Minibinder substitutions against a Cytophagales Rieske domain-containing protein

The target was a Rieske domain-containing protein from Cytophagales.

Target sequence: MAKKELKWYKIFASTEDANKQVPLNTTKRARIGTQKVCIAHTSEGFFAVDDECTHMRASLTNGRLNNFSEVVCPWHDYRFCLKTGAEKSGKNTTPLETHKIEEREDGIYLGLYKNPKPPQRDEFSY

Starting minibinder, the first parent: QVIFMSDKEFEIVDAWYDIIVESGDEEFAERLLQFFMNDDKVTELMKLSMIEMFEEFKEARAQ

Predicted starting complex, target first:
């Protein structure tokens, strides 16, 4: 099994671009390889979480945001804290994976842990 | 690469990926990919995404 590495992906050209593409109280879905990410804009800033609800894999981008920086699943109203991934309605489901967002001078970046690309993991054995 | 695509595009790409993962068959997955790559209703964003996802599918199987 390959070791995961933190990779940074530029998702918006600036904070102004981010505000235009993801207005306050909205979400936007991104795909990076096989991963799907829900980018959410709340009064507390931008957040990134896995797009699939851990209950039944509904798209969280199709849900809604509330005043507590939680994303609400459209199918069964599971509520996930955007800061921690914890489900807040008291239902017993797997926490949502959260991802890092960084504002840099040249844009807004999303951090994801990915398996290294080729060459494959070297087994040091000799 | 970060790709923003429509809900319909996401849905189709996800369905394709689910099929190839469930098959576990790299040769079949490649043939299905080529079918989609030659379809004029598959957008450039979908094609870019599928190429990257197929690479990850192959890498996962090599381990």
């Amino acid at each position: 099994m390959a070791k995961k590495e933190l990779k940074w992906y530029k998702i918006f050209a600036s904070t102004e671009d981010a505000n235009k593409q993801v207005p306050l109280n909205t979400t936007k879905r991104a795909r990076i390889g096989t991963q799907k990410v829900c980018i959410a804009h709340t009064s507390e800033g931008f957040f990134a979480v896995d797009d699939e609800c851990t209950h039944m894999r509904a798209s969280l981008t199709n849900g809604r945001l509330n005043n507590f920086s939680e994303v609400v699943c459209p199918w069964h109203d599971y509520r996930f804290c955007l800061k921690t991934g914890a489900e807040k309605s008291g239902k017993n489901t797997t926490p949502l994976e959260t991802h890092k967002i960084e504002e840099r001078e040249d844009g807004i970046y999303l951090g994801l842990y990915k398996n290294p690309k080729p060459p494959q993991r070297d087994e040091f054995s000799y | 690469q970060v790709i923003f695509m429509s809900d319909k595009e996401f849905e189709i790409v996800d369905a394709w990926y689910d099929i190839i993962v469930e098959s576990g068959d790299e040769e079949f997955a490649e043939r299905l990919l080529q079918f989609f790559m030659n379809d004029d209703k598959v957008t450039e964003l979908m094609k870019l995404s599928m190429i990257e996802m197929f690479e990850e599918f192959k890498e996962a199987r090599a381990q």

All structures and effects on binding described here were predicted by computation, not measured.

1. V2->I + M53->W ranked far lower than the parent. Binder V2 had rested against target Y9, I11 and I32, and binder M53 against target R31, G33 and T34. Both substitutions added bulk at occupied sites, so crowding was a possible cause, but the design could not be placed reliably on the target and its contacts were unknown.

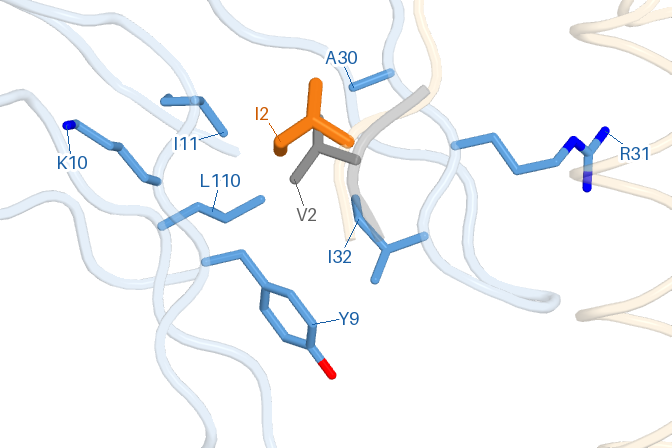
V2->I overlaid on the parent's pose near target Y9, I11 and I32, with the old side chain gray, the new one orange and target residues blue. Here and below, any dashes link polar atoms that lie close in one sampled model; the discussion ignores those that don't recur across predictions.

2. F4->D + D7->F was predicted to weaken binding greatly. The parent's F4 lay among target F12, K28, R29, A30 and I39, while its D7 formed a salt bridge with target R29. No dependable binding geometry emerged for the design. Putting a charge into a largely nonpolar site and removing an ion pair could each have been costly.

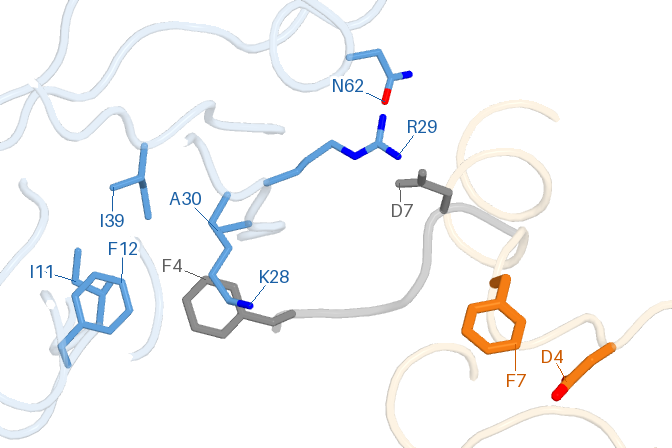
F4->D + D7->F overlaid on the parent's pose, with target F12, K28, R29, A30 and I39.

3. With V2->A + E56->P, the design was far inferior by the score, and its position on the target was uncertain. Alanine offered less surface to target Y9, I11 and I32. Proline could not reproduce binder E56's hydrogen bonds to target T34 or its salt bridge with target K114, and it may also have distorted helix 3.

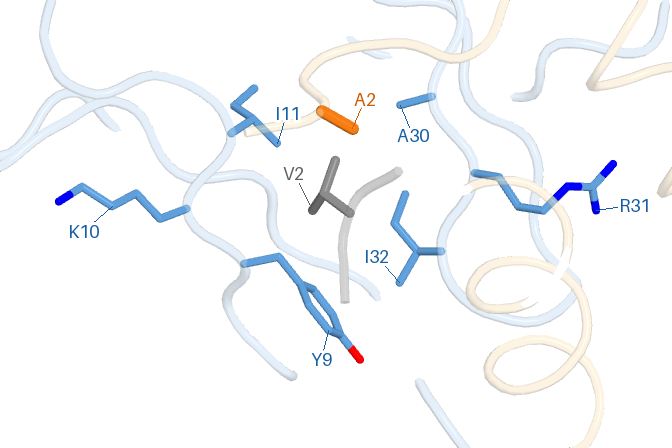
V2->A superimposed on the parent's pose beside target Y9, I11 and I32.

4. Y17->H + E59->F ranked lower than the parent. Binder H17 still lay against target T34, as the tyrosine had. Binder E59 had only grazed target K117, whereas F59 packed along target P116, K117 and P118. These contacts did not explain the decline, and neither substitution could be singled out.

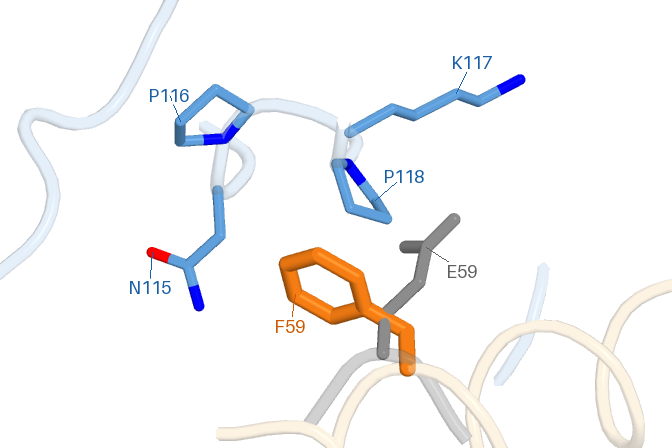
E59->F beside target N115, P116, K117 and P118.

5. D7->N + S49->A ranked higher, and this design became the parent. In helix 1, binder D7's salt bridge with target R29 gave way to hydrogen bonds from N7 to target R29 and N62. An amide can both donate and accept hydrogen bonds, which may have suited these partners. Binder residue 49 only skimmed target R31 before and after, although a contribution from the helix-favoring alanine could not be excluded.

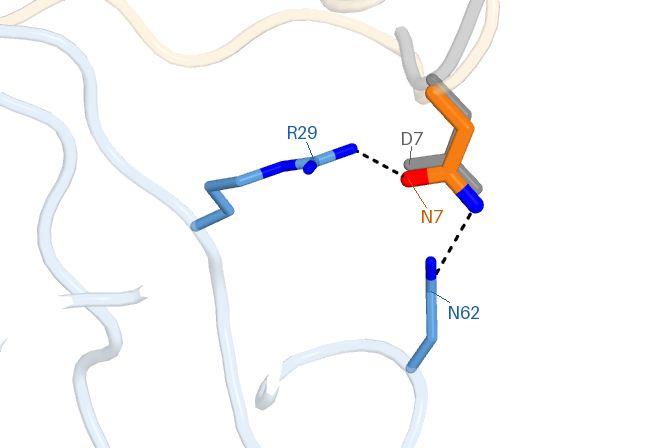
D7->N with target R29 and N62.

6. Q1->D + I3->D was far inferior to the new parent by the score. Binder Q1 had made only glancing contacts, while binder I3 had shared a main-chain hydrogen bond with target R31. The design gave no trustworthy model of the complex. Aspartate favors an extended backbone less than isoleucine does, so it may have unsettled that pairing.

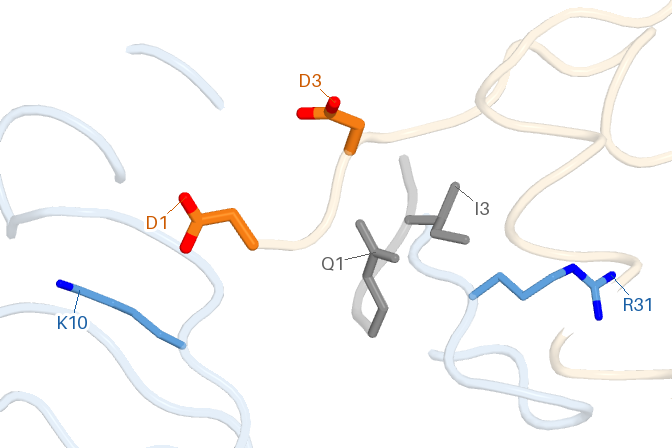
Q1->D + I3->D overlaid on the parent's pose near target K10 and R31.

7. After M53->L + E56->S, the modelled interface deteriorated sharply. Binder L53 still reached target T34 but lost methionine's contacts with target R31 and G33. The short S56 merely brushed target T34, giving up glutamate's hydrogen bonds there and its salt bridge with target K114. Packing of binder F4 against target R29 and binder E52 against target G33 also disappeared. Helix 3 probably needed the reach of one or both original side chains.

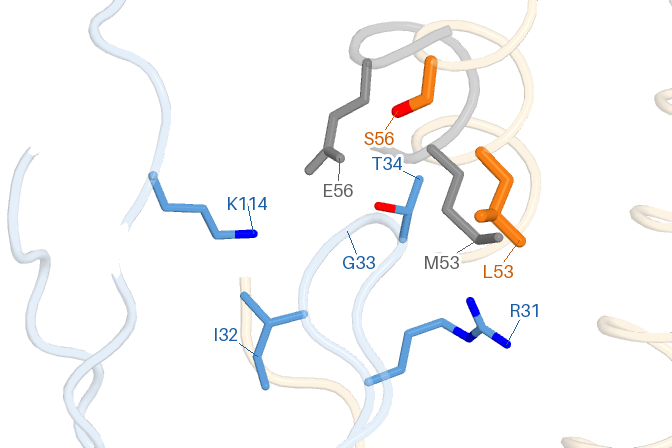
M53->L + E56->S with target R31, G33, T34 and K114.

8. F10->Y + D14->I was predicted to weaken binding severely. In the parent, F10 sat against target R29, A30, R31 and K36, and D14 formed salt bridges with target R31 and K36. Isoleucine could not pair with those charges, and the tyrosine hydroxyl may have fitted poorly, but the design's placement was too uncertain to show what happened.

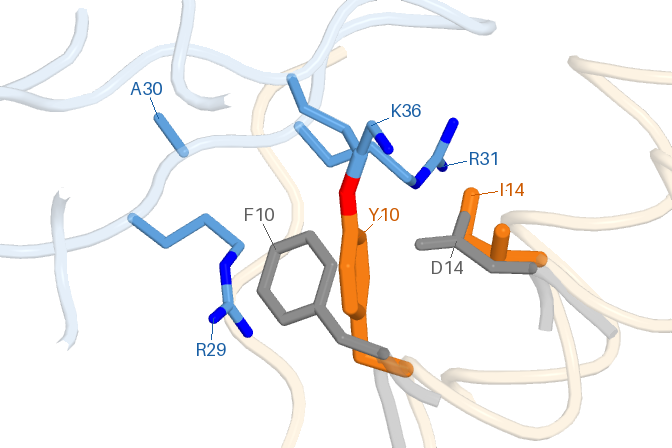
F10->Y + D14->I with target R29, A30, R31 and K36.

9. The design with E52->R + E59->A ranked far lower. Binder E52 had lain against target G33 and hydrogen-bonded to its backbone, whereas R52 hardly met it. Binder residue 59 traded a faint contact with target K117 for one with P118. Binder F4 also lost its packing with target R29, and binder M53 with target G33. Removing two acids and adding an arginine may have been unfavorable near such a basic surface.

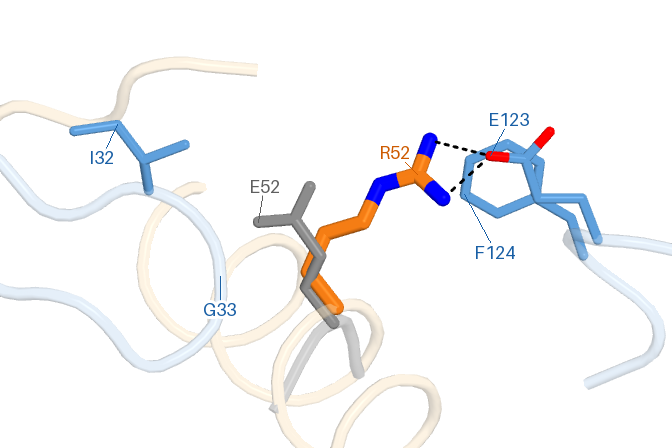
E52->R with target I32, G33, E123 and F124.

10. With E30->D + E59->Y, the modelled interface improved, and both substitutions were carried forward in a new parent. Binder E30 had lacked a stable partner, but D30 met the target's terminal Y126 and hydrogen-bonded to its backbone. Binder I20, E26 and A29 also gathered against that tyrosine. Binder Y59 covered target N115, P116 and P118, plausibly because aromatic rings pack well against proline. The gain, attributable only to the pair, came despite lost packing of binder F4, Y17 and E52 with target I39, T34 and G33, respectively.

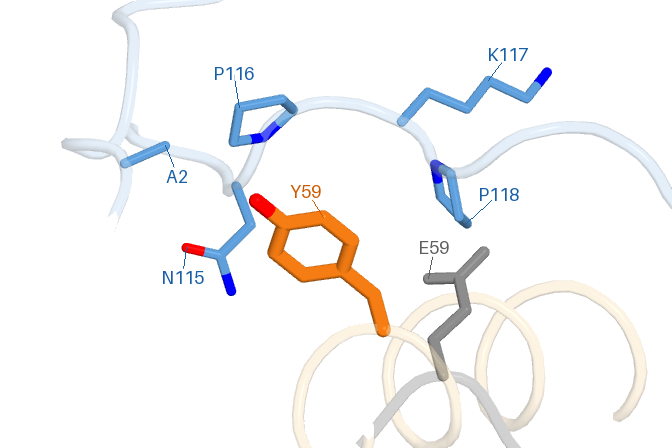
E59->Y with target N115, P116, K117 and P118.

11. I3->K + A49->G proved far inferior by the score. Neither new residue held a consistent contact, so the main-chain hydrogen bond from binder position 3 to target R31 was gone. The binder shifted, bringing its V2, V13 and Y17 against target K10, R31 and T34, respectively, while its N7 lost both hydrogen bonds and its I20 left target Y126. The broken backbone pairing or the added flexibility of glycine may have allowed the movement.

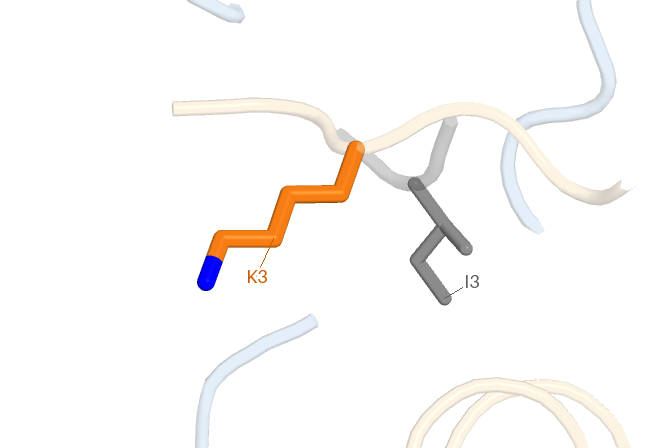
I3->K with the parent overlaid on the new pose and no target residue near enough to draw.

12. M37->F + E55->D was predicted to weaken binding. Binder M37 had leaned on target F124, and binder E55 had lightly touched target K117 and P118; neither replacement kept a regular contact. Binder Y59 gained target K117, but binder I20, E26 and A29 all separated from target Y126. A looser hold on the target's tail was a likely explanation.

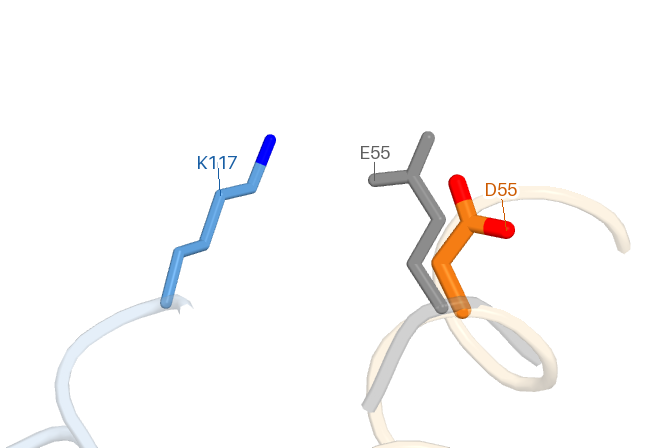
E55->D near target K117.

13. V2->Y + Y59->I ranked far below the parent. Binder Y2 left target Y9 and I11, lying instead against R31 and I32 and hydrogen-bonding to the G33 backbone. Binder I59 met target K117 and P118 but no longer N115 or P116. The binder moved, and its I3 settled against target I11, A30 and I32, while the bond from its N7 to target N62 was among the losses. Tyrosine may have been too large for the valine's site.

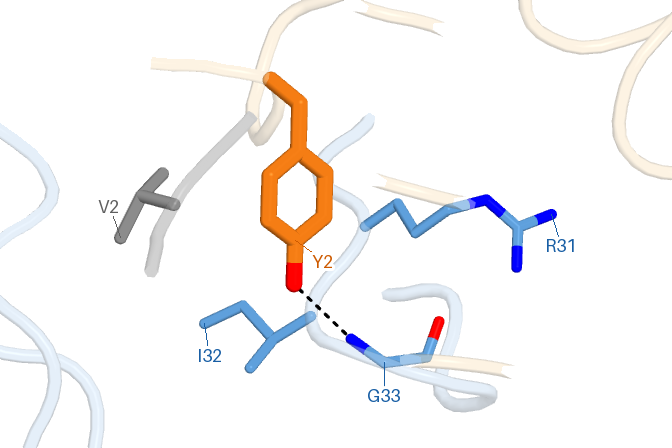
V2->Y near target R31, I32 and G33, with the parent overlaid on the new pose.

14. Under V2->E + Y59->M, the modelled interface deteriorated greatly. Binder E2 found no lasting contact, as might be expected of a charge at a hydrophobic patch, and binder I3 and F4 took up contact with target I11. Binder M59 reached target K117 and P118 but missed N115 and P116. Binder N7 also lost target N62, and binder I20 and A29 lost target Y126.

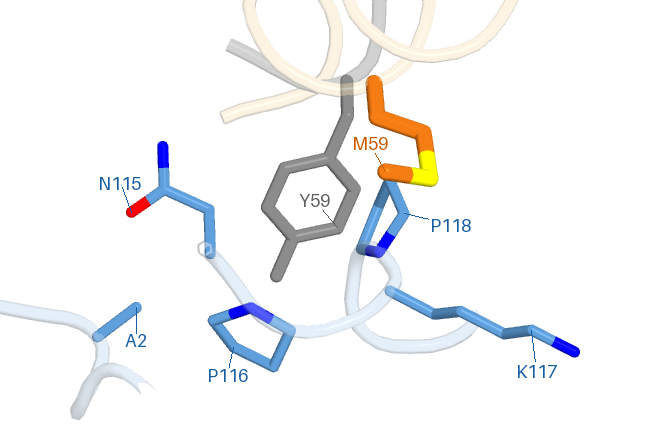
Y59->M with target N115, P116, K117 and P118.

15. For V2->W + Y59->S, the prediction was much weaker binding. Binder W2 lay against target K10, I11 and I32 and hydrogen-bonded to the K10 backbone, but lacked valine's contact with target Y9. Binder S59 retained only target P118. Although binder Y17 and M53 regained target T34 and G33, respectively, binder I20, E26 and A29 came away from target Y126. Bulk at position 2, the missing ring at 59, or both could have been responsible.

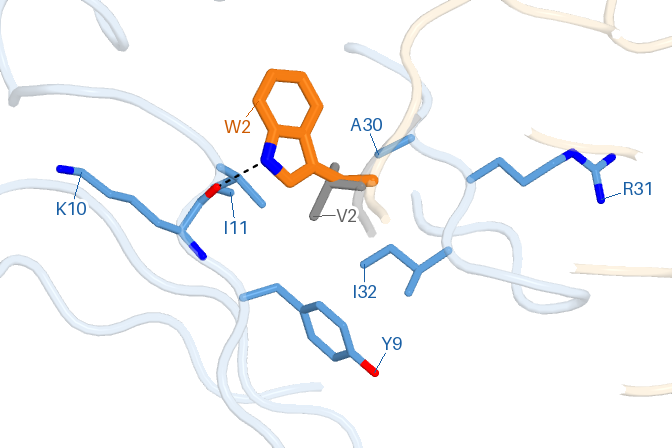
V2->W with target Y9, K10, I11 and I32.

16. K58->S + Y59->M was inferior by the score. Binder K58 had sat near the like-charged target R121, but it had also hydrogen-bonded to the backbone of target S125 and rested on Y126. Serine only brushed target F124, and binder M59 packed against target K117 alone. Binder F4, Y17 and M53 recovered earlier contacts, while binder I20, E26 and A29 lost target Y126. Any relief from repulsion apparently failed to offset the losses along the tail.

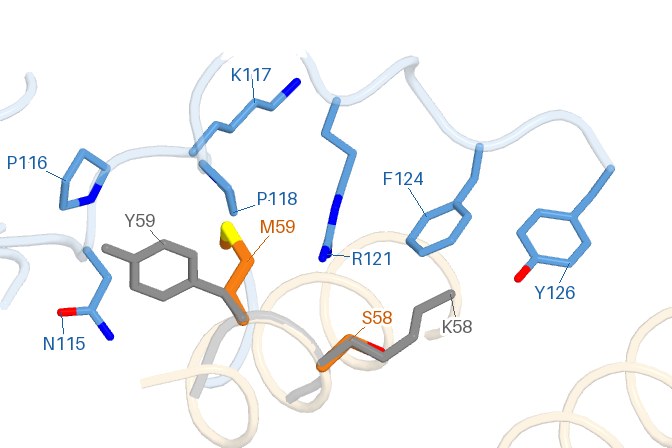
K58->S + Y59->M with target P116, K117, P118, R121, F124 and Y126.

17. F10->L + R61->K ranked much lower than the parent. Binder L10 kept target R29 but lost A30, R31 and K36, and binder K61 did not reproduce arginine's hydrogen bond to target Y126. Binder D14 stopped packing against target K36 and binder D30 let go of target Y126, although binder Y59 gained target K117. Both the broad ring and the guanidinium group may have mattered, but their effects were not separated.

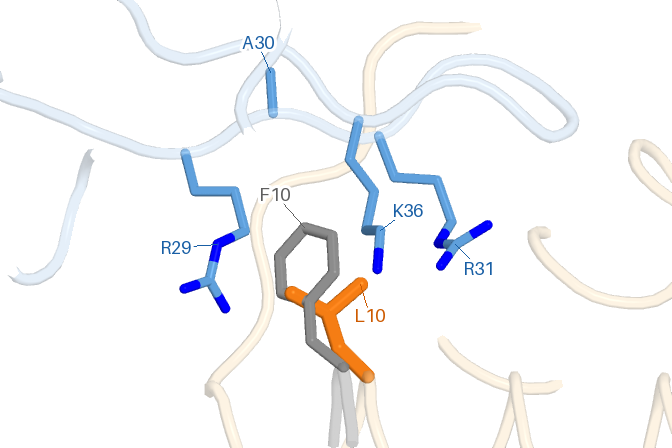
F10->L with target R29, A30, R31 and K36.

18. Following F4->L + N7->S, the modelled interface deteriorated markedly. Binder L4 held on to target K28 and A30 but lost F12 and R29. Binder S7 kept a hydrogen bond to target R29 but not to N62. Each replacement preserved the nonpolar or polar character of its position, which suggested that size and shape mattered too.

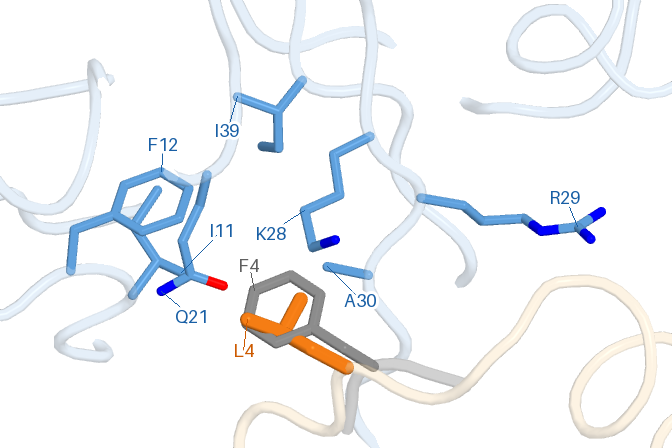
F4->L with target F12, K28, R29, A30 and I39.

The best design overall was design 10, which carried D7->N + E30->D + S49->A + E59->Y. It ranked far higher than the starting minibinder, and its interface was predicted with confidence.

Final sequence: QVIFMSNKEFEIVDAWYDIIVESGDEEFADRLLQFFMNDDKVTELMKLAMIEMFEEFKYARAQ

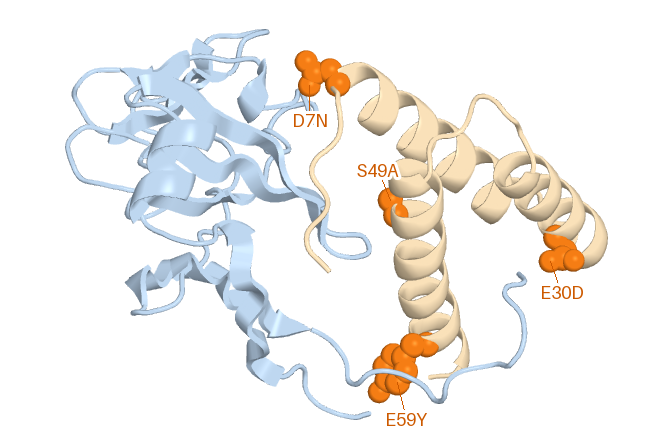
The whole final complex, with the target pale blue, the binder pale orange and side chains that differ from the start shown as orange spheres.

Because substitutions came in pairs, preferences at single positions remained inferences. Along the target's strands, the predictions favored a compact hydrophobic valine at binder position 2 against target Y9, I11 and I32, and an isoleucine at 3 with its backbone paired to target R31. They favored phenylalanines at binder 4 and 10 around target R29 and A30, an amide at 7 spanning target R29 and N62, and an acid at 14 pairing with target R31 and K36. Near target T34, the preferred binder residues were a long, flexible methionine at 53 and a glutamate at 56 that also reached target K114.

At the target's tail, the predictions favored binder Y59 against target P116 and P118, and binder M37 against target F124, alongside binder L33, I51 and F54. Target Y126 was best accommodated by a short acid at binder 30, lysine at 58 and arginine at 61, supported by nonpolar residues such as binder I20, A29 and F57. The predictions disfavored designs that resized or charged position 2, put a charge at 3, replaced the phenylalanines at 4 or 10, removed the acids at 14, 52 or 56, introduced proline or glycine into helix 3, or gave up contacts with the target's terminal tyrosine.